The target is the molybdopterin synthase sulfur carrier subunit of jawed vertebrates: HFPRCPGSRDRRDVSVLYFARSAELAGLRCETLSVPREITSLQLWEEIVKVHPRLAVIRDQVVFAVRQEYVLLGDQVLVLQPGDEVAIIPPISGG

The starting nanobody, numbered sequentially rather than by an antibody scheme, is: QLQLVESGGGLVQPGGSLRLSCEASGFTDGIVGDAWYRQAPGKQRELVAFISKDGKANYADSVKGRFTISRDNAKNTVYLQMNSLRPEDTAIYYCAKLVMRSIYDPYSYWGKGTPVTVSS

This is the structural model for those sequences.
Amino acid sequence: HFPRCPGSRDRRDVSVLYFARSAELAGLRCETLSVPREITSLQLWEEIVKVHPRLAVIRDQVVFAVRQEYVLLGDQVLVLQPGDEVAIIPPISGG
Amino acid sequence: QLQLVESGGGLVQPGGSLRLSCEASGFTDGIVGDAWYRQAPGKQRELVAFISKDGKANYADSVKGRFTISRDNAKNTVYLQMNSLRPEDTAIYYCAKLVMRSIYDPYSYWGKGTPVTVSS
């Protein structure tokens, strides 16, 4: 069971979820960020790093997950909807 | 439990080609895609290529146009075709299966790695 992140009611509030090394660097597991509705995955990463500069060290390791799909950092355009969740996924072990 | 074994690494000259294979055995549900990562000595492990369950491929900028990820579901095997290899591609290459039954619980299964050396 995972509670929904609290946050702002600005026009494109998304929940950002951090795991493993990304949670360690961000200092929390979950937060709400206000971001542009249409944004490339690399631009979204840049928005997140503005809030958590330490995340920059893992840029080349992470993928995003949005609506059950993995998205690499790059020129891929994301169209975010209210209440979307974006996971910042560094290499993590399964099992 | 899902297990992954990479093969196909080795020593190759600059400009050469290698094809890496990642054979999976066992089962898990929730697989959303396959990836190749690499780790050079003294560097962090980095993402090289990803292929989604629906077959869409994406690549790190450093390898675009030179590397191709593909999947053969009949053989339960994922490949990385590496062309126009450069010395900076030298690394241990790891395959991974990315699993996500919910966005709150992502994880990956990893192979043990296959070394690739690109040297004159």
């Amino acid at each position: 069971h995972f509670p929904r992140c609290p946050g702002s009611r600005d026009r494109r509030d998304v929940s950002v979820l951090y795991f493993a090394r990304s949670a360690e660097l961000a200092g929390l597991r979950c937060e709400t960020l206000s971001v542009p509705r249409e944004i490339t995955s690399l631009q979204l990463w840049e928005e997140i790093v503005k809030v958590h500069p330490r995340l920059a060290v893992i840029r080349d390791q992470v993928v995003f997950a949005v609506r059950q799909e993995y998205v690499l950092l790059g020129d891929q355009v994301l169209v975010l909807q209210p209440g979307d969740e974006v996971a910042i996924i560094p290499p993590i072990s399964g099992g | 439990q899902l297990q992954l074994v990479e093969s196909g690494g080795g020593l190759v000259q600059p400009g050469g080609s290698l094809r890496l294979s990642c054979e999976a055995s066992g089962f898990t549900d929730g697989i959303v895609g396959d990836a190749w990562y690499r780790q050079a000595p003294g560097k962090q492990r980095e993402l090289v290529a990803f292929i989604s369950k629906d077959g869409k491929a994406n690549y790190a900028d450093s390898v675009k146009g030179r590397f191709t990820i593909s999947r053969d579901n009949a053989k339960n095997t994922v490949y990385l075709q590496m062309n126009s290899l450069r010395p900076e591609d030298t690394a241990i290459y790891y395959c991974a299966k990315l699993v996500m039954r919910s966005i709150y619980d992502p994880y990956s299964y990893w192979g043990k790695g296959t070394p690739v050396t690109v040297s004159s």

All structures and outcomes here are computed predictions, with no binding measured.

What happens if the nanobody changes N to Q at position 58, Y to L at position 104 and S to V at position 108? In CDR2, N58 rests against target L72. In CDR3, Y104 lies against target L17 and hydrogen-bonds to E85, while S108 pairs its backbone with target I92 and G94.

Predicted affinity decreases, so the starting design remains the incumbent. Q58 gains hydrogen bonds to target Y70, L72 and Q76, but L104 only grazes the surface, and bonds to target E85 and Q61 disappear, as does the one from position 108 to I92. These losses probably outweigh the gains.

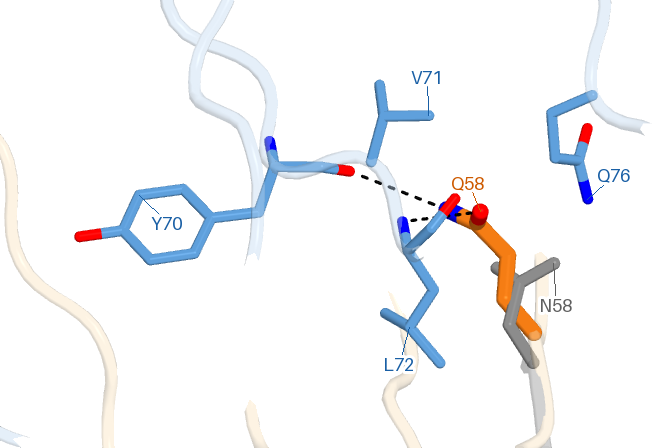
N to Q at position 58 is shown near target Y70, L72 and Q76, with the old side chain gray, the new one orange and target residues blue. Here and below, any dashes link polar atoms that lie close in one sampled model; some don't hold up in repeat predictions, and the text doesn't count them.

How does a candidate fare with V to I at position 99, M to L at position 100 and D to N at position 105, all in CDR3? V99 brushes target Y70, M100 sits against target A65, Q68 and Y70, and D105 has no lasting contact.

Computed binding goes up, and this candidate becomes the incumbent. The contacts are the same as before and do not explain the gain.

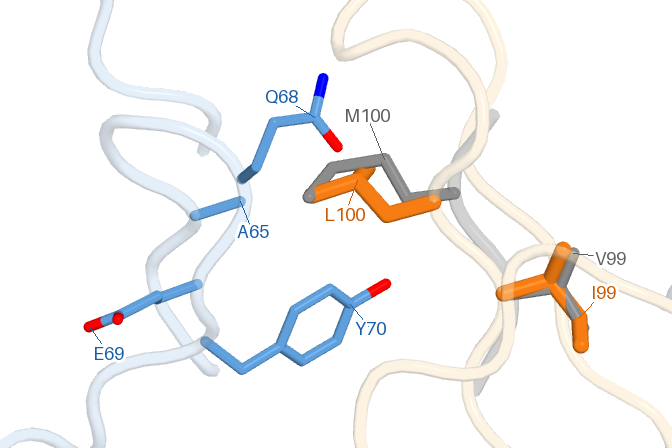
M to L at position 100 and V to I at position 99 appear beside target A65, Q68, E69 and Y70.

What follows from L to W at position 98, L to F at position 100 and Y to F at position 104? Both CDR3 leucines touch target Y70, and Y104 bonds to target E85.

Predicted binding is sharply reduced, and the candidate cannot be placed reliably on the target. The larger rings may crowd target Y70, and F104 lacks the hydroxyl for bonding to E85, but these effects cannot be separated.

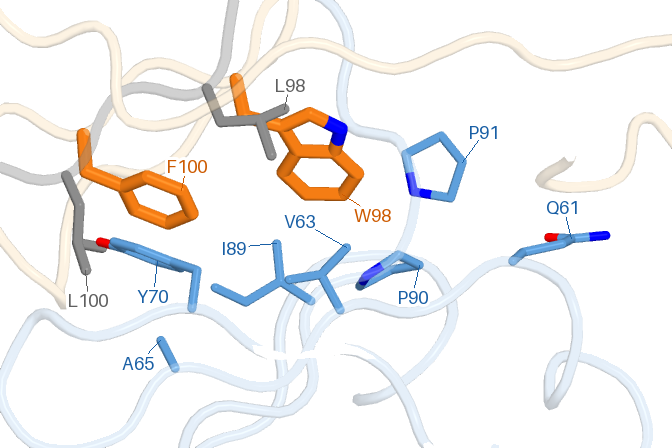
L to W at position 98 and L to F at position 100 are drawn with target V63, A65, Y70 and I89.

How does the incumbent respond to I to L at position 103 and Y to M at position 104? Both original residues contact target L17 and E85, and I103 also reaches target A87.

Predicted affinity is much lower. L103 loses target A87, while M104 merely skims target F19 and makes no bond to E85. This patch seems to need particular shapes and a polar partner as well as hydrophobic bulk.

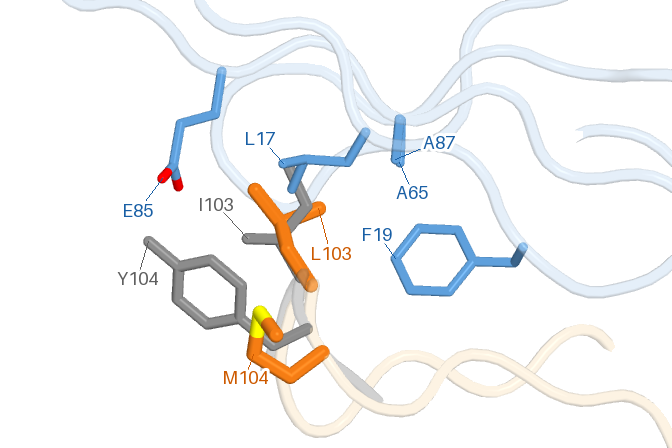
I to L at position 103 and Y to M at position 104 are shown with target L17, F19, E85 and A87.

What is the effect of L to M at position 100 with Y to P at position 107? L100 lies against target A65, Q68 and Y70, and Y107 in CDR3 leans on target G94.

The pair is computed to be strongly unfavorable, with no dependable binding arrangement. Since the starting design accommodates M100, proline is the likelier cause. It restricts the backbone just before binder S108, which pairs with the target's tail.

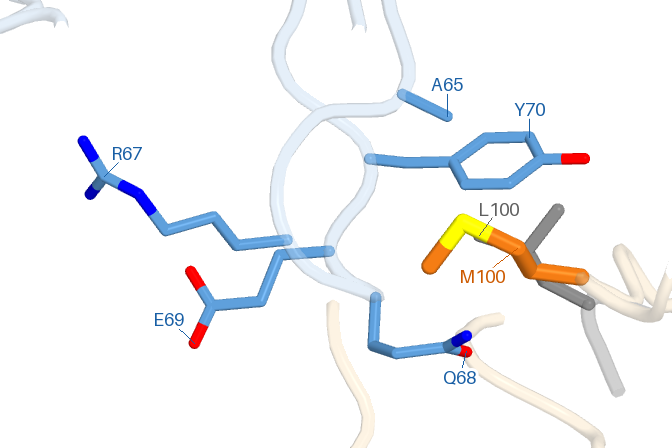
L to M at position 100 appears near target A65, Q68 and Y70, with the candidate laid onto the incumbent's pose.

What about N to F at position 58 and S to L at position 108? N58 touches target L72, and S108 shares a backbone hydrogen bond with target G94.

Computed binding goes down steeply, and the nanobody's position becomes uncertain. Both changes replace small polar groups with larger hydrophobic ones, but there are no trustworthy contacts to show which matters.

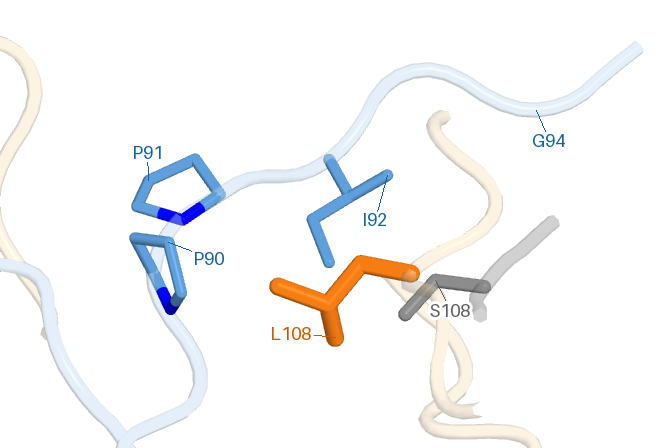
S to L at position 108 is shown beside target P90, P91, I92 and G94.

Where do S to Q at position 52 and Y to A at position 107 lead? S52 in CDR2 makes no persistent contact, while Y107 rests on target G94.

Predicted affinity increases, and both changes enter the incumbent. Q52 reaches target Y70 and hydrogen-bonds to its backbone, whereas A107 makes no regular contact. The longer reach of glutamine could help, as could removing a bulky ring beside the target's tail.

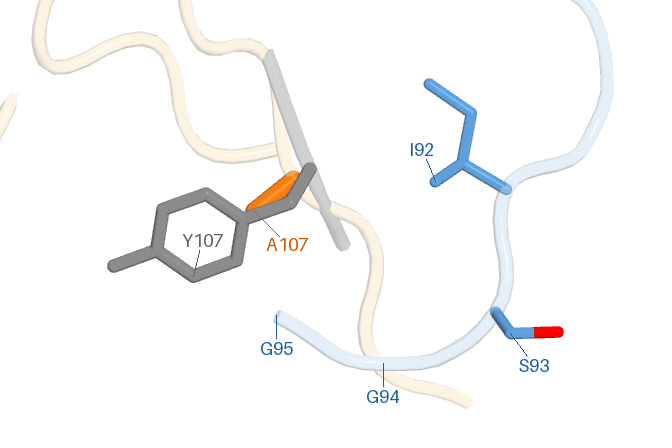
Y to A at position 107 is drawn with target I92, S93, G94 and G95.

What if the candidate restores some starting residues, with Q to S at position 52, I to V at position 99 and L to M at position 100? In the incumbent, each of these positions hydrogen-bonds with target Y70.

Predicted binding is essentially unchanged, and the incumbent stays. S52 loses contact, V99 keeps its backbone bond, and M100 covers target A65, Q68, E69 and Y70. This candidate differs from the start only by N105 and A107, suggesting that one or both account for much of the gain so far.

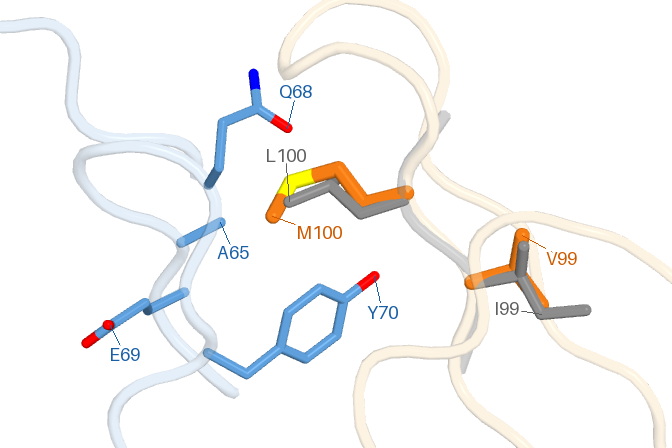
L to M at position 100 and I to V at position 99 appear with target A65, Q68, E69 and Y70.

How do I to L at position 99 and Y to A at position 109 affect the complex? I99 bonds through its backbone to target Y70, and Y109, late in CDR3, lies against the target's terminal G95.

Predicted affinity decreases greatly. L99 preserves the backbone bond, but A109 only brushes target G94. Losing the ring against the target's tail is a plausible cause, though it is not tested alone.

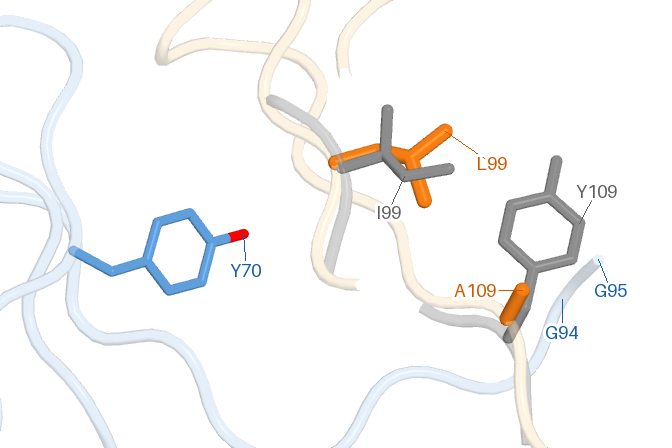
I to L at position 99 and Y to A at position 109 are shown near target Y70, G94 and G95.

What comes of A to Y at position 107 with S to L at position 108? A107 has no stable partner, while S108 touches target I92 and pairs with the backbone of G94.

This combination is computed to be highly unfavorable, and no convincing complex emerges. Earlier incumbents dock with Y107, whereas both candidates carrying L108 fail to settle, which casts suspicion on the leucine.

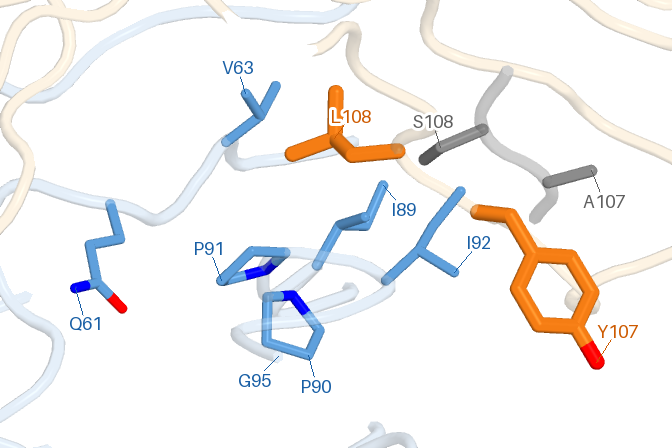
S to L at position 108 and A to Y at position 107 are drawn with target I89, P90, P91 and I92.

What results from G to A at position 33, A to D at position 107 and S to Y at position 108? G33 in CDR1 grazes target Y70, A107 is largely free, and S108 meets target I92 and G94.

Predicted affinity is lower. Y108 keeps the backbone bond and spreads over target I89 through I92, but D107 makes only glancing contacts, A33 has no steady one, and binder Y37 no longer rests against target Q61. An acid near the target's terminal carboxylate may be costly, or the new ring may shift the fit.

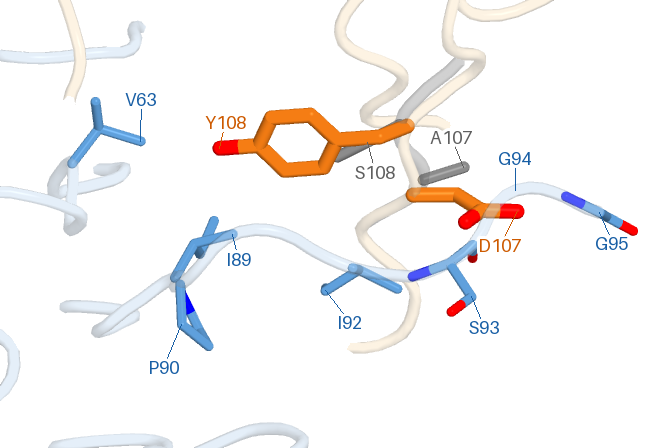
S to Y at position 108 and A to D at position 107 appear beside target I89, P90, I92 and G94.

How does a candidate with I to Y at position 103 and Y to R at position 104 compare? I103 covers target L17, E85 and A87, and Y104 hydrogen-bonds to target E85.

Computed binding goes far down. Y103 finds the backbone of target R67 and Q68 but leaves A87, and binder Q52 loses its hydrogen bond. R104 touches target L17 without forming a salt bridge to E85, so opposite charge apparently cannot substitute for suitable geometry.

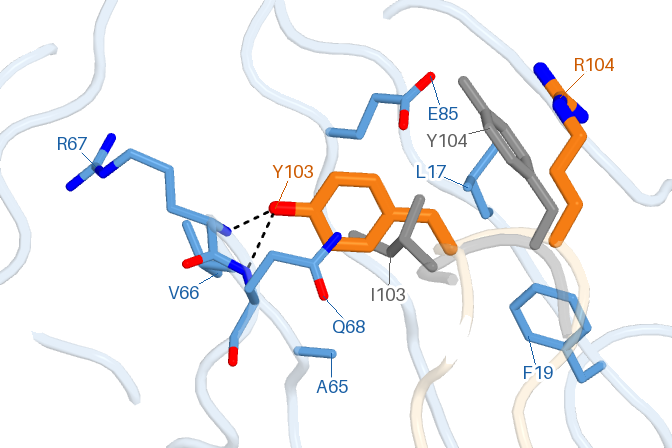
I to Y at position 103 and Y to R at position 104 are shown with target L17, R67, Q68 and E85.

What do K to R at position 56 and Y to R at position 109 do? K56 in CDR2 lightly contacts target Q76, and Y109 rests on target G95.

Predicted binding is reduced. R56 forms a salt bridge with target E69, but R109 only skims the tail, and binder Q44 loses its bond to target V57. As with alanine at position 109, removing the tyrosine may be the main cost.

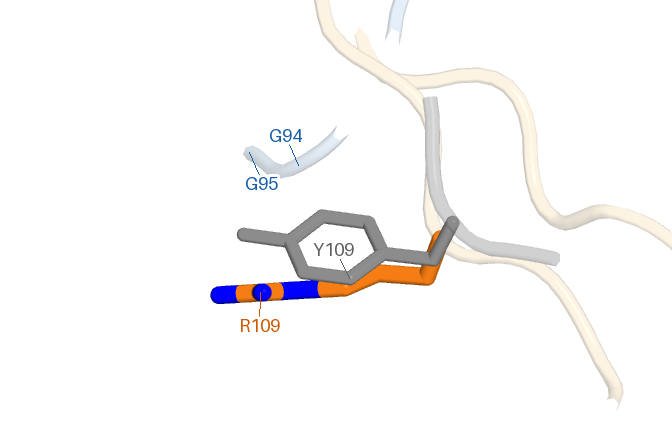
Y to R at position 109 is drawn next to target G94 and G95.

What happens with L to Q at position 100 and Y to N at position 104? L100 contacts target A65, Q68 and Y70, while Y104 engages target L17 and E85.

There is a large decrease in predicted affinity. Q100 retains only target Y70, N104 makes no bond to target E85, and binder E46 parts from target D60. Polar amides are probably poor covers for the nonpolar surface around target A65 and L17.

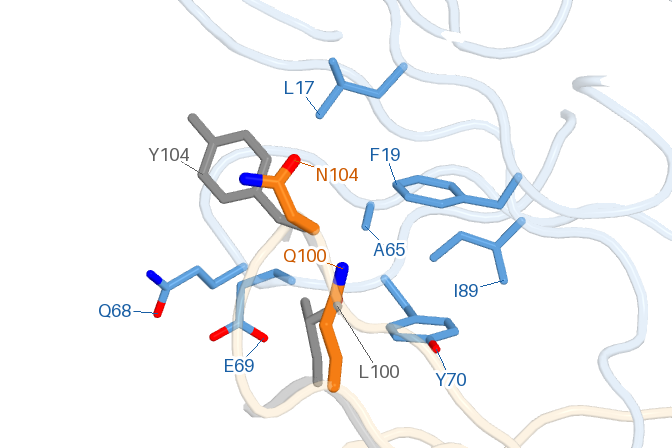
L to Q at position 100 and Y to N at position 104 appear near target L17, F19, A65 and Y70.

How do I to D at position 31 and Q to W at position 52 turn out? I31 in CDR1 brushes target Q68 and Y70, and Q52 bonds to the backbone of target Y70.

The changes are computed to be very unfavorable. D31 has no lasting contact, and W52 lies on target Y70 and L72 without the hydrogen bond. Binder L100 and I103 gain contacts, but L47 loses target L72 and Y109 loses target G95. Serine at position 52 also lacks that bond and is tolerated, so tryptophan's bulk or the new charge is the likelier problem.

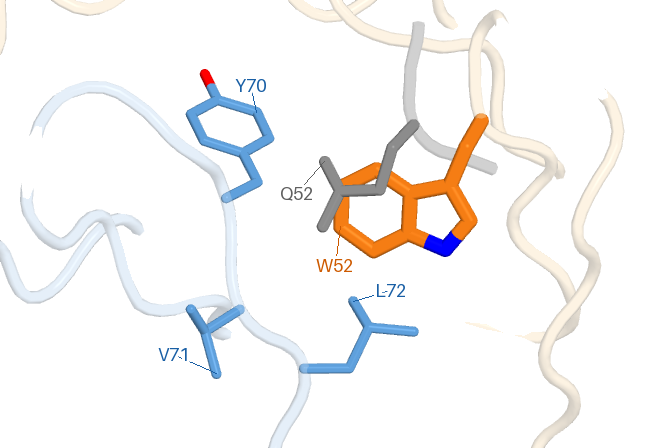
Q to W at position 52 is shown with target Y70, V71 and L72.

What is the outcome of V to R at position 32 with F to Y at position 50? V32 in CDR1 only grazes target Y70, and F50 in CDR2 sits against target Y70 and L72.

Predicted binding is improved, making this candidate the incumbent. R32 lies along target Y70, bonds to the backbone of Q68 and forms a salt bridge with E69, while Y50 keeps the old ring's contacts. Binder L100 and I103 gain backbone bonds to target Q68, although binder Y37 and Q52 lose hydrogen bonds. Arginine's reach and charge offer the likeliest explanation, but neither change is tested alone.

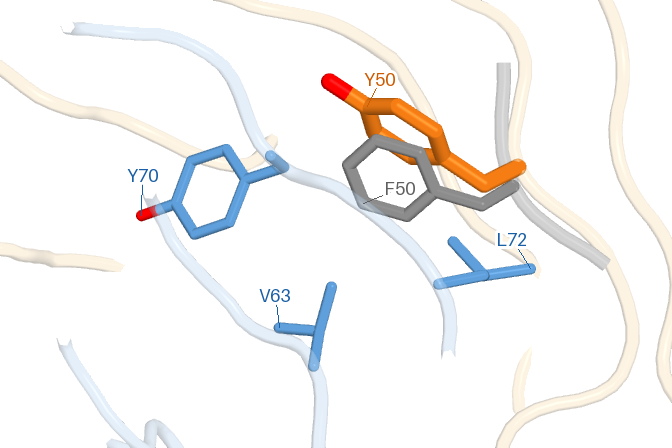
F to Y at position 50 is drawn beside target V63, Y70 and L72.

What follows from L to F at position 98 and A to Y at position 107? L98 touches target Y70, and A107 now meets target G94.

Computed binding goes down. F98 adds target V63, Y107 stays on target G94, and hydrogen bonds to target Q61 and I92 return. However, binder L100 and I103 lose their backbone bonds to target Q68, suggesting that the larger rings nudge CDR3 out of place.

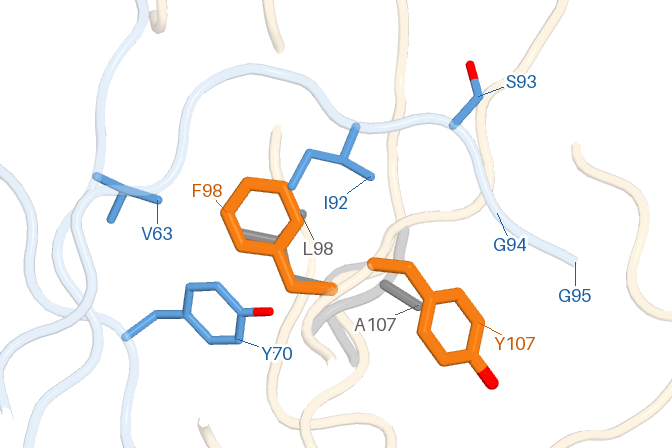
A to Y at position 107 and L to F at position 98 appear with target V63, Y70, I92 and G94.

How does the design respond to P to T at position 106 and A to K at position 107? P106 in CDR3 nestles among target F19, I89 and I92, and A107 touches target G94.

Predicted affinity is far lower. Both new residues make only faint contacts, and backbone bonds to target Q61 and Q68 vanish, although binder S108 gains a bond to target I92. Proline probably both fills a hydrophobic patch and shapes the loop, though lysine may share the blame.

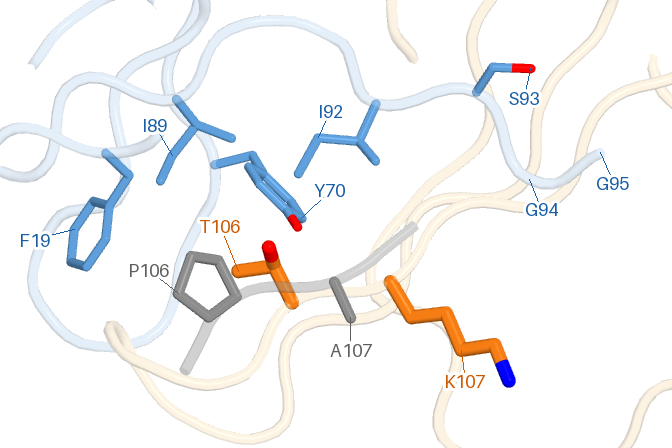
P to T at position 106 and A to K at position 107 are shown near target F19, Y70, I89 and I92.

The best design overall carries R32, Y50, Q52, I99, L100, N105 and A107, and its predicted binding is greatly improved over the start: QLQLVESGGGLVQPGGSLRLSCEASGFTDGIRGDAWYRQAPGKQRELVAYIQKDGKANYADSVKGRFTISRDNAKNTVYLQMNSLRPEDTAIYYCAKLILRSIYNPASYWGKGTPVTVSS

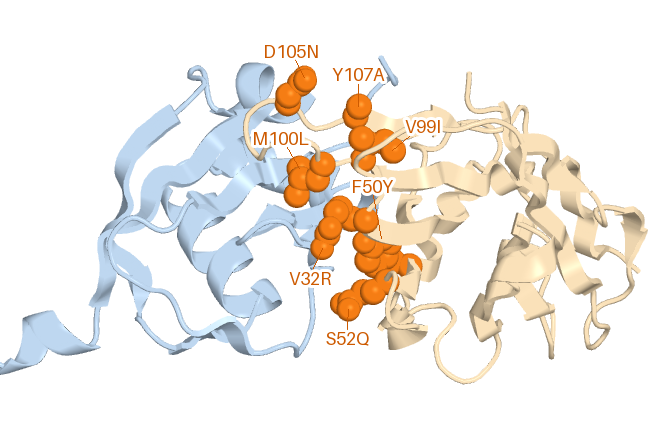
The whole final complex is shown with the target pale blue, the binder pale orange and the side chains that differ from the start as orange spheres.

Against this target, the predictions favor a binder that surrounds target Y70, using an aromatic ring at position 50, leucine at 98, and leucine or methionine at 100. They also favor arginine at binder position 32, within reach of target E69, and a CDR3 backbone that bonds to target Q68. Binder I103 and Y104 suit the patch around target L17 and E85, and P106 suits the hydrophobic cluster of target F19, I89 and I92. Along the target's tail, the preferred binder residues are a small A107, S108 with its backbone bond, and an aromatic Y109. In the unvaried framework, R45 and L47 bond to target Q61 and D60, while Y37 and W110 meet target P91.

The predictions disfavor candidates that replace binder Y104, P106 or Y109, put larger rings at 98, or enlarge S108, although each such change is seen only alongside others. Above all, they argue against gaining a new hydrogen bond or salt bridge at the expense of the close fit of CDR3.